Substitutions in a nanobody modelled against UPF0434 protein GX446_02345

The target is the bacterial UPF0434 protein GX446_02345, shown here as a chain that may be one domain of the full protein. The binder is a nanobody (VHH) of 122 residues.

Target sequence: MIDTKLLEILACPACDSRPPVTLDGDTLACAECGRRYPIRDGIPIMLVDEAILPDQGGHETSGSSGT

Starting binder sequence: QVQLVESGGGLVQAGGSLRLSCAASGRTSSILATGWFRQAPGKERDIVAAINAYTGWTYYADSVKGRFTISRDNAKNTVYLQMNSLKPEDTAVYYCNALRIDLRSRELTDSWGQGTQVTVSS

Computed backbone of the complex, before any changes:
Amino acid sequence: MIDTKLLEILACPACDSRPPVTLDGDTLACAECGRRYPIRDGIPIMLVDEAILPDQGGHETSGSSGT
Amino acid sequence: QVQLVESGGGLVQAGGSLRLSCAASGRTSSILATGWFRQAPGKERDIVAAINAYTGWTYYADSVKGRFTISRDNAKNTVYLQMNSLKPEDTAVYYCNALRIDLRSRELTDSWGQGTQVTVSS
Repeated sequence: MIDTKLLEILACPACDSRPPVTLDGDTLACAECGRRYPIRDGIPIMLVDEAILPDQGGHETSGSSGT
Repeated sequence: QVQLVESGGGLVQAGGSLRLSCAASGRTSSILATGWFRQAPGKERDIVAAINAYTGWTYYADSVKGRFTISRDNAKNTVYLQMNSLKPEDTAVYYCNALRIDLRSRELTDSWGQGTQVTVSS
């Protein structure tokens, strides 16, 4: 069984609070910022530039852009 | 697969120092973090220190803070535990553990070394 403290050392590189990431499919996901870090060929890509950003809340009706 | 080999254990006087090494081989790029654990006779195995393979962030158990230092040499795929100001209560078998991703199952898994004995005499 994997030790809890060892799991907690896997922290989101984009967050100052260093929240732990969790394995979610082919990614390591941060519940705080919503970023997902891809795993390629078994190598976790824990780089902010390579993170998959969370869906922006694009269906809010505050779309008062000049259309 | 990852294989881990610990070295650097032995007998040392109280107040002395040892440096343990955990050399990794195989698919070492899959390693996310490495931890040092110890188990004294009749006790449970407890974490001592851990280091993140990508960020370099570290963790130390309260009982070793200020005395032990974990570090990683990425070029050598080796993690070190520098143990200073050793006490008889530090006597244990020390194991390294590598947290990694198993490519086939896509799950987190770990690999253990065989352990190295550290004995601190008064």

Both the structures and the changes in binding described below are computed; none has been measured. Residues are numbered sequentially along each chain as shown, so binder positions do not follow an antibody numbering scheme.

The starting binder is modelled against a largely nonpolar face of the target. Target residues K5, L6 and I9 lie in a helix, with I2 and D3 just before it and L10 and A11 just after. Binder residue L99, in CDR3, rests on target I2, L6, L7 and L10, while L32 in CDR1 covers L10 and P44. The side chain of binder N52, in CDR2, hydrogen-bonds to the backbone of target I9. Two framework residues, F37 and I47, reach D3, and I47 also meets K5. Charge enters at the edge, where binder R106 forms a salt bridge with target D26.

Each trial applies one or two substitutions to the template, meaning the best predicted design so far. Substitutions are carried forward only when the prediction improves.

1. Trial 1 combines R106G and D110E, both in CDR3. In the template, R106 holds its salt bridge with target D26, and D110 lies against target I2. The pair is predicted to improve binding by a large margin, and both substitutions enter the template. The binder settles differently on the target: the backbone of G106 now hydrogen-bonds with the backbone of M46, and E110 keeps the contact with I2. Elsewhere, I47 gains L6, I101 gains M46 and E107 gains I43, while L32 and Y54 lose P44 and L99 loses L7. Glycine, having no side chain, may let the loop lie closer to the target, but the two substitutions are not separated.

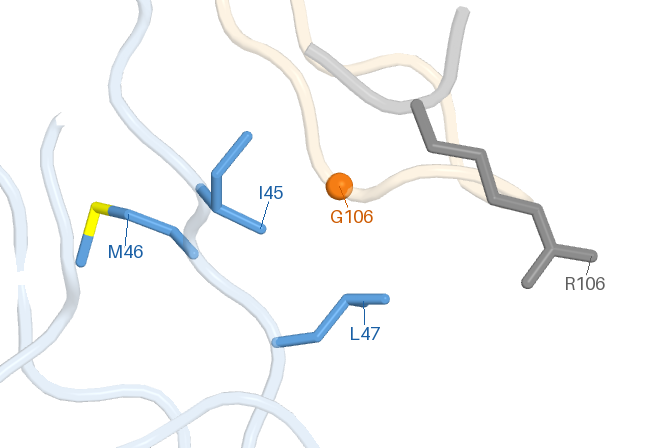
Close-up of R106G with the old binder laid onto the new pose, the old side chain in gray, the new residue in orange and target residues I45, M46 and L47 in blue. In every panel, a dashed line is a polar contact in that particular model; only those that persist from model to model count as bonds in the text.

2. Trial 2 makes a single substitution, W57R, in CDR2. In the current template, W57 rests on target I9. The arginine variant is a better predicted binder, and R57 is carried forward. The new side chain still lies along I9 and also reaches P20. A likely reason is that arginine's long, partly nonpolar chain can cover these residues while its charged end stays in water.

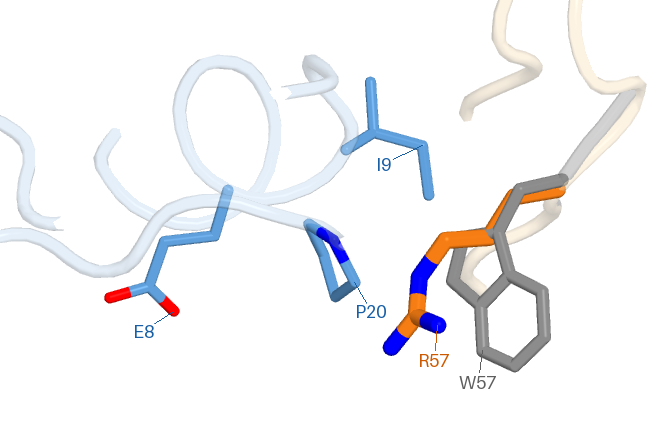
Close-up of W57R, with target residues E8, I9 and P20 drawn.

3. Trial 3 joins Y59E in CDR2 to E110V in CDR3. Y59 sits against target K5, and E110 against I2. The double variant falls far behind in the prediction, so the template is unchanged. E59 lies on I9 rather than pairing with the nearby lysine, whereas V110 still covers I2. The contacts do not account for so large a predicted loss, nor do they show which substitution is responsible.

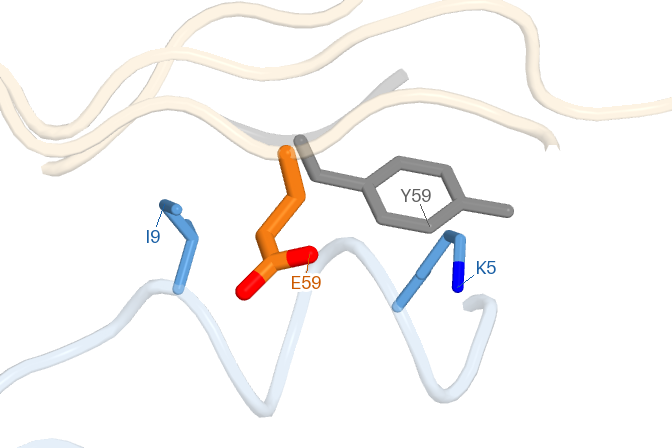
Close-up of Y59E, with target residues K5 and I9 drawn.

4. Trial 4 tests T109Y, near the end of CDR3. T109 has no steady contact with the target. Predicted binding is essentially unchanged, and the template stays as it is. Y109 finds no steady contact either, although the R57 side chain now hydrogen-bonds to the backbone of target R18. The likely explanation is simply that position 109 points away from the interface, where a larger aromatic ring has little to gain or lose.

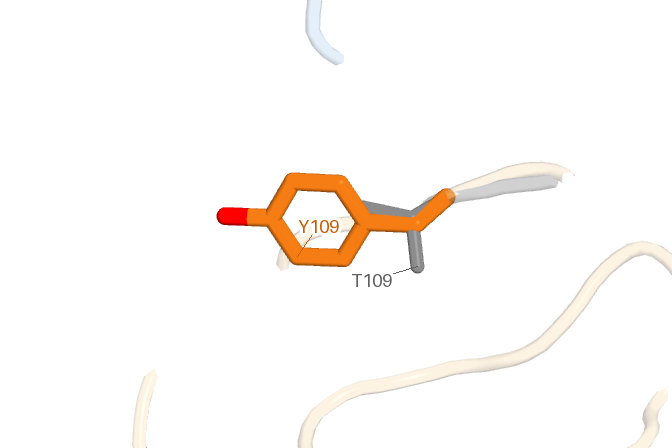
Close-up of T109Y, with no target residue close enough to be drawn.

5. Trial 5 pairs N52Y in CDR2 with L108F in CDR3. The N52 side chain hydrogen-bonds to the backbone of target I9. L108 lies on P44 and M46, and its backbone hydrogen-bonds with that of P44. Together the two substitutions are predicted to impair binding severely, and neither is kept. The model finds no reliable placement for the variant, so its new contacts cannot be read. Both replacements are bulky aromatics, which may not fit where smaller side chains sat, but either one could be the cause.

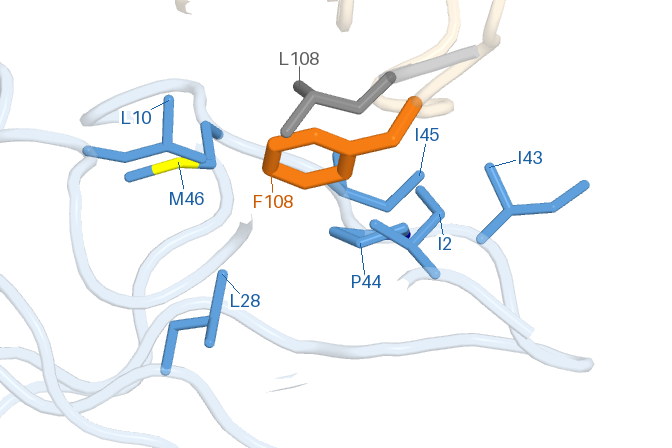
Close-up of L108F, laid onto the earlier design's pose, with target residues I2, L10, L28, I43, P44, I45 and M46 drawn.

6. Trial 6 brings together T58S in CDR2 and S105T in CDR3. T58 makes only light contact with target I9, and S105 only light contact with I45 and L47. The variant comes out level with the template in the prediction, which therefore stands. Both new residues keep the same faint contacts. This fits the chemistry: serine and threonine are both small and carry a hydroxyl, so little changes at either place.

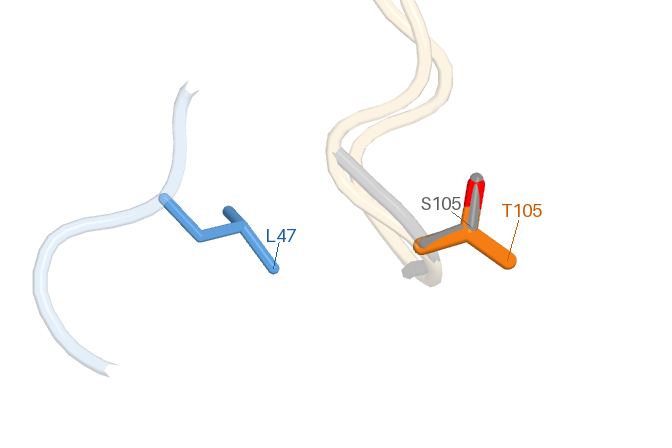
Close-up of S105T, with target residue L47 drawn.

7. Trial 7 introduces L99R and L103P, both in CDR3. L99 is buried against target I2, L6 and L10, while L103 merely brushes L47. The result is a much poorer predicted binder, and the template is retained. No trustworthy pose emerges for the variant, so the fate of either contact is unknown. A charged arginine is probably costly among three nonpolar target residues, though the proline may also contribute.

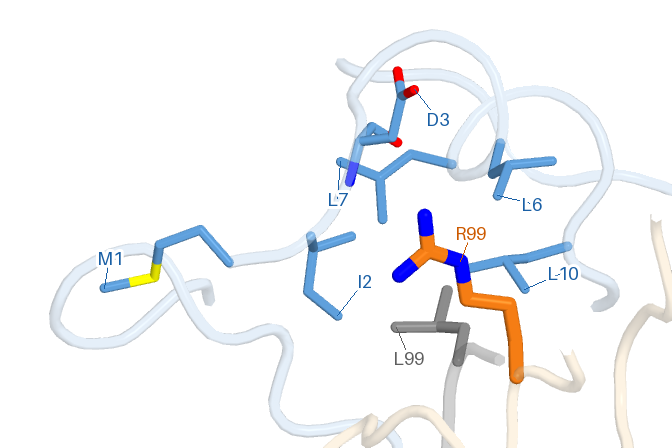
Close-up of L99R, with target residues M1, I2, D3, L6, L7 and L10 drawn.

8. Trial 8 returns to CDR2 with Y59D alone. Y59 lies against target K5. The aspartate variant is predicted to bind about as well as the template, and the tyrosine stays. D59 forms a salt bridge with K5, the backbone of Y60 hydrogen-bonds to K5, and A50 now touches I9. An attraction between opposite charges seems to replace the tyrosine's contact without a net gain.

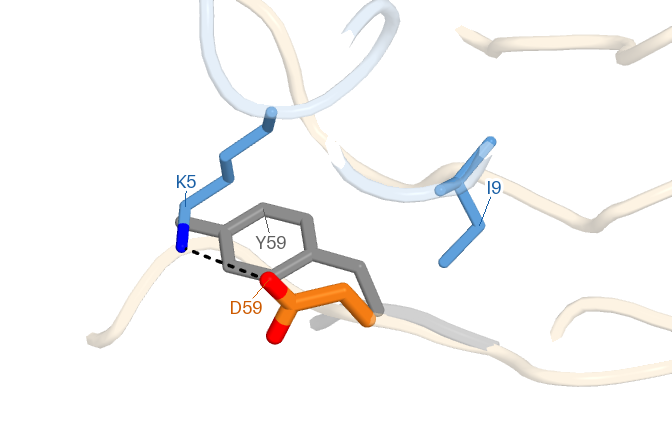
Close-up of Y59D, with target residues K5 and I9 drawn.

9. Trial 9 sets N52T beside T58L, both in CDR2. N52 supplies the side-chain hydrogen bond to the backbone of target I9, and T58 touches I9 lightly. No real difference from the template is predicted, and neither substitution is adopted. T52 loses the hydrogen bond but lies directly on I9, L58 keeps its light touch, and R57 again hydrogen-bonds to the backbone of R18. Nonpolar contact from the threonine's methyl group may offset the lost bond.

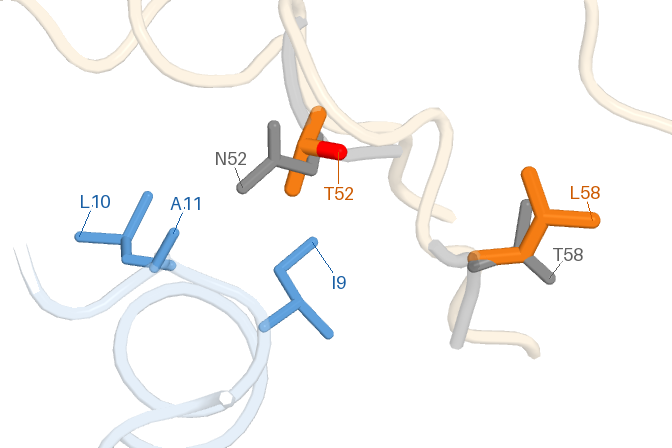
Close-up of N52T and T58L, with target residues I9, L10 and A11 drawn.

10. Trial 10 enlarges two neighbors in CDR1 through L32W and A33V. L32 covers target L10, and A33 lightly touches L6, I9 and L10. The pair is a far poorer predicted binder, leaving the template in place. Yet the contacts look fuller: W32 reaches L10 and M46, V33 lies on I9 and L10, and L108 gains L10. Added bulk may strain a tightly filled region, but the contacts themselves do not explain the loss.

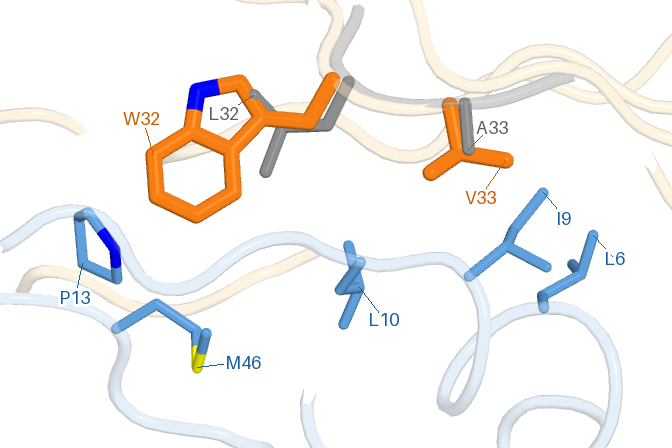
Close-up of L32W and A33V, with target residues L6, I9, L10, P13 and M46 drawn.

11. Trial 11 combines L32A in CDR1 with I101L in CDR3. L32 lies on target L10, and I101 on M46. This variant comes out behind in the prediction, by a clear but not extreme margin, and the template holds. A32 and L101 retain only glancing contact with L10 and M46, although L108 now also meets L10. Thinner nonpolar coverage at both places is a plausible reason, with the two shares unresolved.

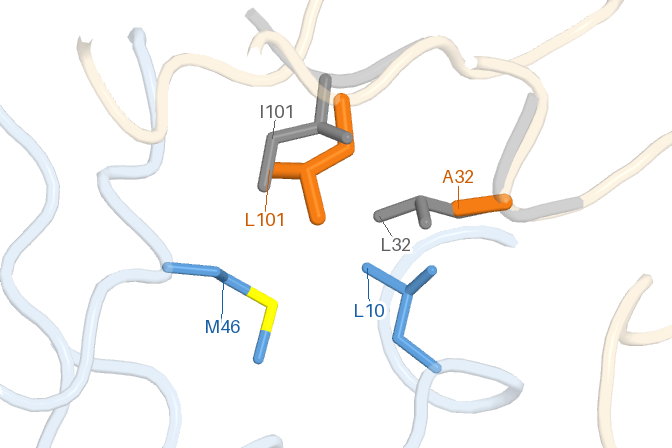
Close-up of L32A and I101L, with target residues L10 and M46 drawn.

12. Trial 12 alters two CDR3 leucines, with L99E and L108Y. L99 is surrounded by target I2, L6 and L10. L108 rests on P44 and M46, with a backbone-to-backbone hydrogen bond to P44. A large loss is predicted, and neither substitution passes into the template. The model again gives no dependable pose. Negative charge on a nonpolar patch is a likely cost at position 99, but the tyrosine cannot be cleared of blame.

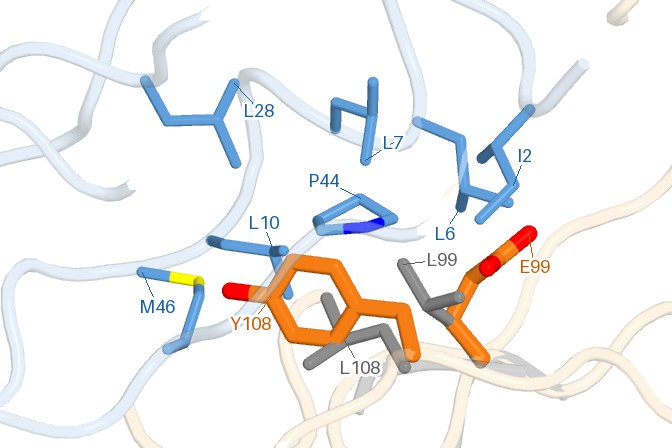
Close-up of L108Y and L99E, laid onto the earlier design's pose, with target residues I2, L6, L7, L10, L28, P44 and M46 drawn.

13. Trial 13 places a tryptophan in CDR1 with the single substitution G35W. G35 makes slight contact with target L6. Predicted binding drops sharply, and the glycine remains in the template. The variant has no pose that can be relied on. Because the substitution stands alone, the predicted loss belongs to it, probably because a large ring system has no room where there was no side chain at all.

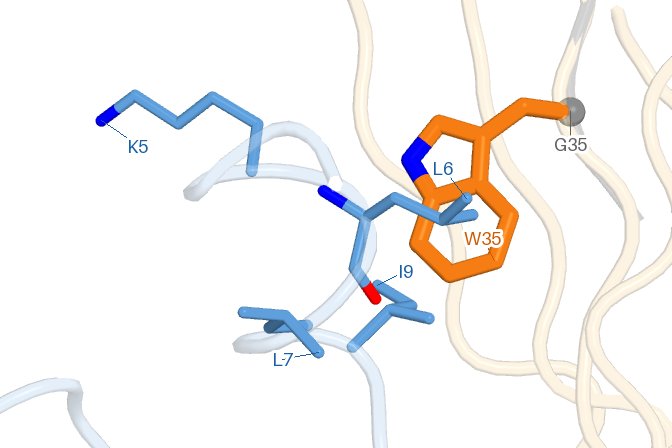
Close-up of G35W, laid onto the earlier design's pose, with target residues K5, L6, L7 and I9 drawn.

14. Trial 14 links A33L in CDR1 to N52D in CDR2. A33 lightly touches target L6, I9 and L10, and the N52 side chain hydrogen-bonds to the backbone of I9. The double variant is predicted to bind far less well, so the template does not change. L33 lies firmly on L6, I9 and L10, but L99 loses L6. D52 gives up the hydrogen bond for light contact with I9, L10 and A11. R57 gains a hydrogen bond to the backbone of R18, and Y59 gains I9. The larger residue at 33 may displace L99, though the aspartate could matter as much.

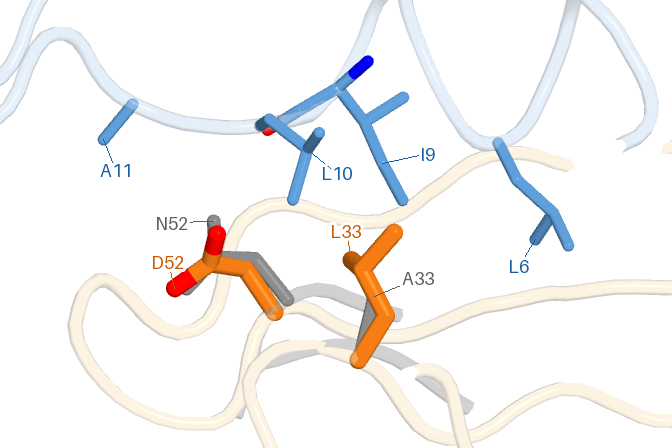
Close-up of A33L and N52D, with target residues L6, I9, L10 and A11 drawn.

15. Trial 15 unites T34N in CDR1 with L108I in CDR3. T34 makes slight contact with target L6. L108 lies on P44 and M46 and shares a backbone hydrogen bond with P44. The pair comes out ahead in the prediction by a clear margin, and both substitutions join the template. N34 still touches L6 only lightly, I108 preserves every contact of the leucine, and A50 now rests on I9. Isoleucine is as nonpolar as leucine, which fits the preserved contacts, but nothing here shows where the predicted gain comes from.

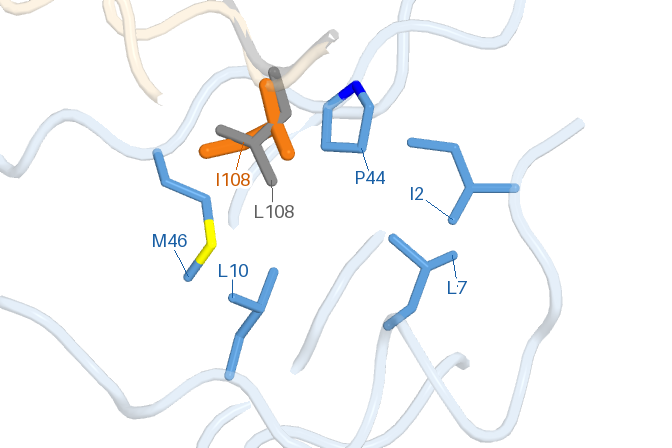
Close-up of L108I, with target residues I2, L7, L10, P44 and M46 drawn.

16. Trial 16 applies L32P in CDR1 and E107N in CDR3 to the updated template. L32 lies on target L10, and E107 on I43 and I45. The outcome is a predicted loss of moderate size, and the template is kept. P32 still covers L10, while N107 keeps I43 but gives up I45. Proline's rigidity may disturb the CDR1 loop, but the contacts do not settle which substitution does the harm.

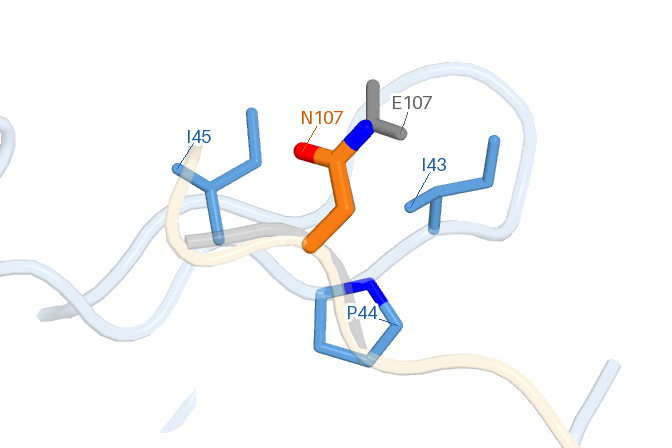
Close-up of E107N, with target residues I43, P44 and I45 drawn.

17. Trial 17 changes two CDR3 positions, R104I and E107S. R104 only grazes target L47, and E107 lies on I43 and I45. The variant and the template are predicted to be nearly equal, and the template stands. I104 grazes L47 as before, and S107 retains light contact with I43, P44 and I45. This edge of the loop apparently tolerates a loss of charge, perhaps because neither charged residue is paired with a target charge.

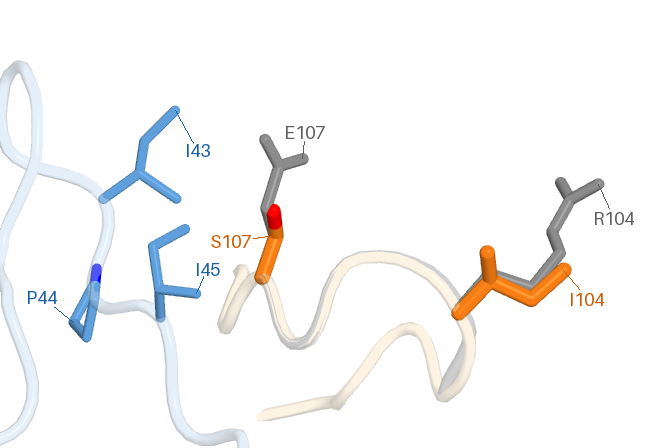
Close-up of E107S and R104I, with target residues I43, P44 and I45 drawn.

The best predicted design is therefore the one from trial 15, which carries T34N, W57R, R106G, L108I and D110E. It is predicted to bind far better than the starting binder, and its modelled interface is confident, but whether it binds in reality is unknown.

Final binder sequence: QVQLVESGGGLVQAGGSLRLSCAASGRTSSILANGWFRQAPGKERDIVAAINAYTGRTYYADSVKGRFTISRDNAKNTVYLQMNSLKPEDTAVYYCNALRIDLRSGEITESWGQGTQVTVSS

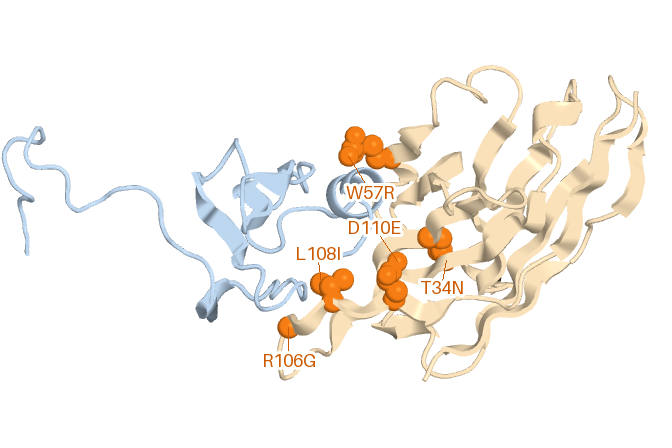
The whole final complex, with the target in pale blue, the binder in pale orange and the side chains that differ from the start shown as orange spheres.

What this target wants from a binder

The predictions favor a nonpolar CDR3 core with small residues beside it. Position 99 faces target I2, L6 and L10 and calls for a nonpolar side chain such as leucine; arginine and glutamate there each belong to pairs with large predicted losses. Position 108, over P44 and M46, suits leucine or isoleucine, while phenylalanine and tyrosine appear only in pairs that fare badly. Glycine at 106 allows a backbone hydrogen bond with M46, though its benefit was never separated from that of D110E.

In CDR1, leucine at 32 is the safest choice over L10, since tryptophan, alanine and proline all occur in poorer predicted pairs. Position 33 appears to favor alanine, with the same caution about pairing. Glycine at 35 has firmer support, because tryptophan alone brings a large predicted loss.

In CDR2, arginine at 57 is supported by a substitution tested alone, covering I9 and P20. Position 52 works with asparagine, and threonine is tolerated; tyrosine and aspartate are doubtful. Facing K5, position 59 accepts tyrosine or aspartate about equally, but glutamate is not a proven equivalent.

Positions 58, 104, 105, 107 and 109 offer more freedom, at least for the residues tried. The main things to avoid are charge in the nonpolar center and added bulk where the binder already sits close to the target. A fuller set of contacts is not enough by itself: some variants gain contacts and are still predicted to bind much less well.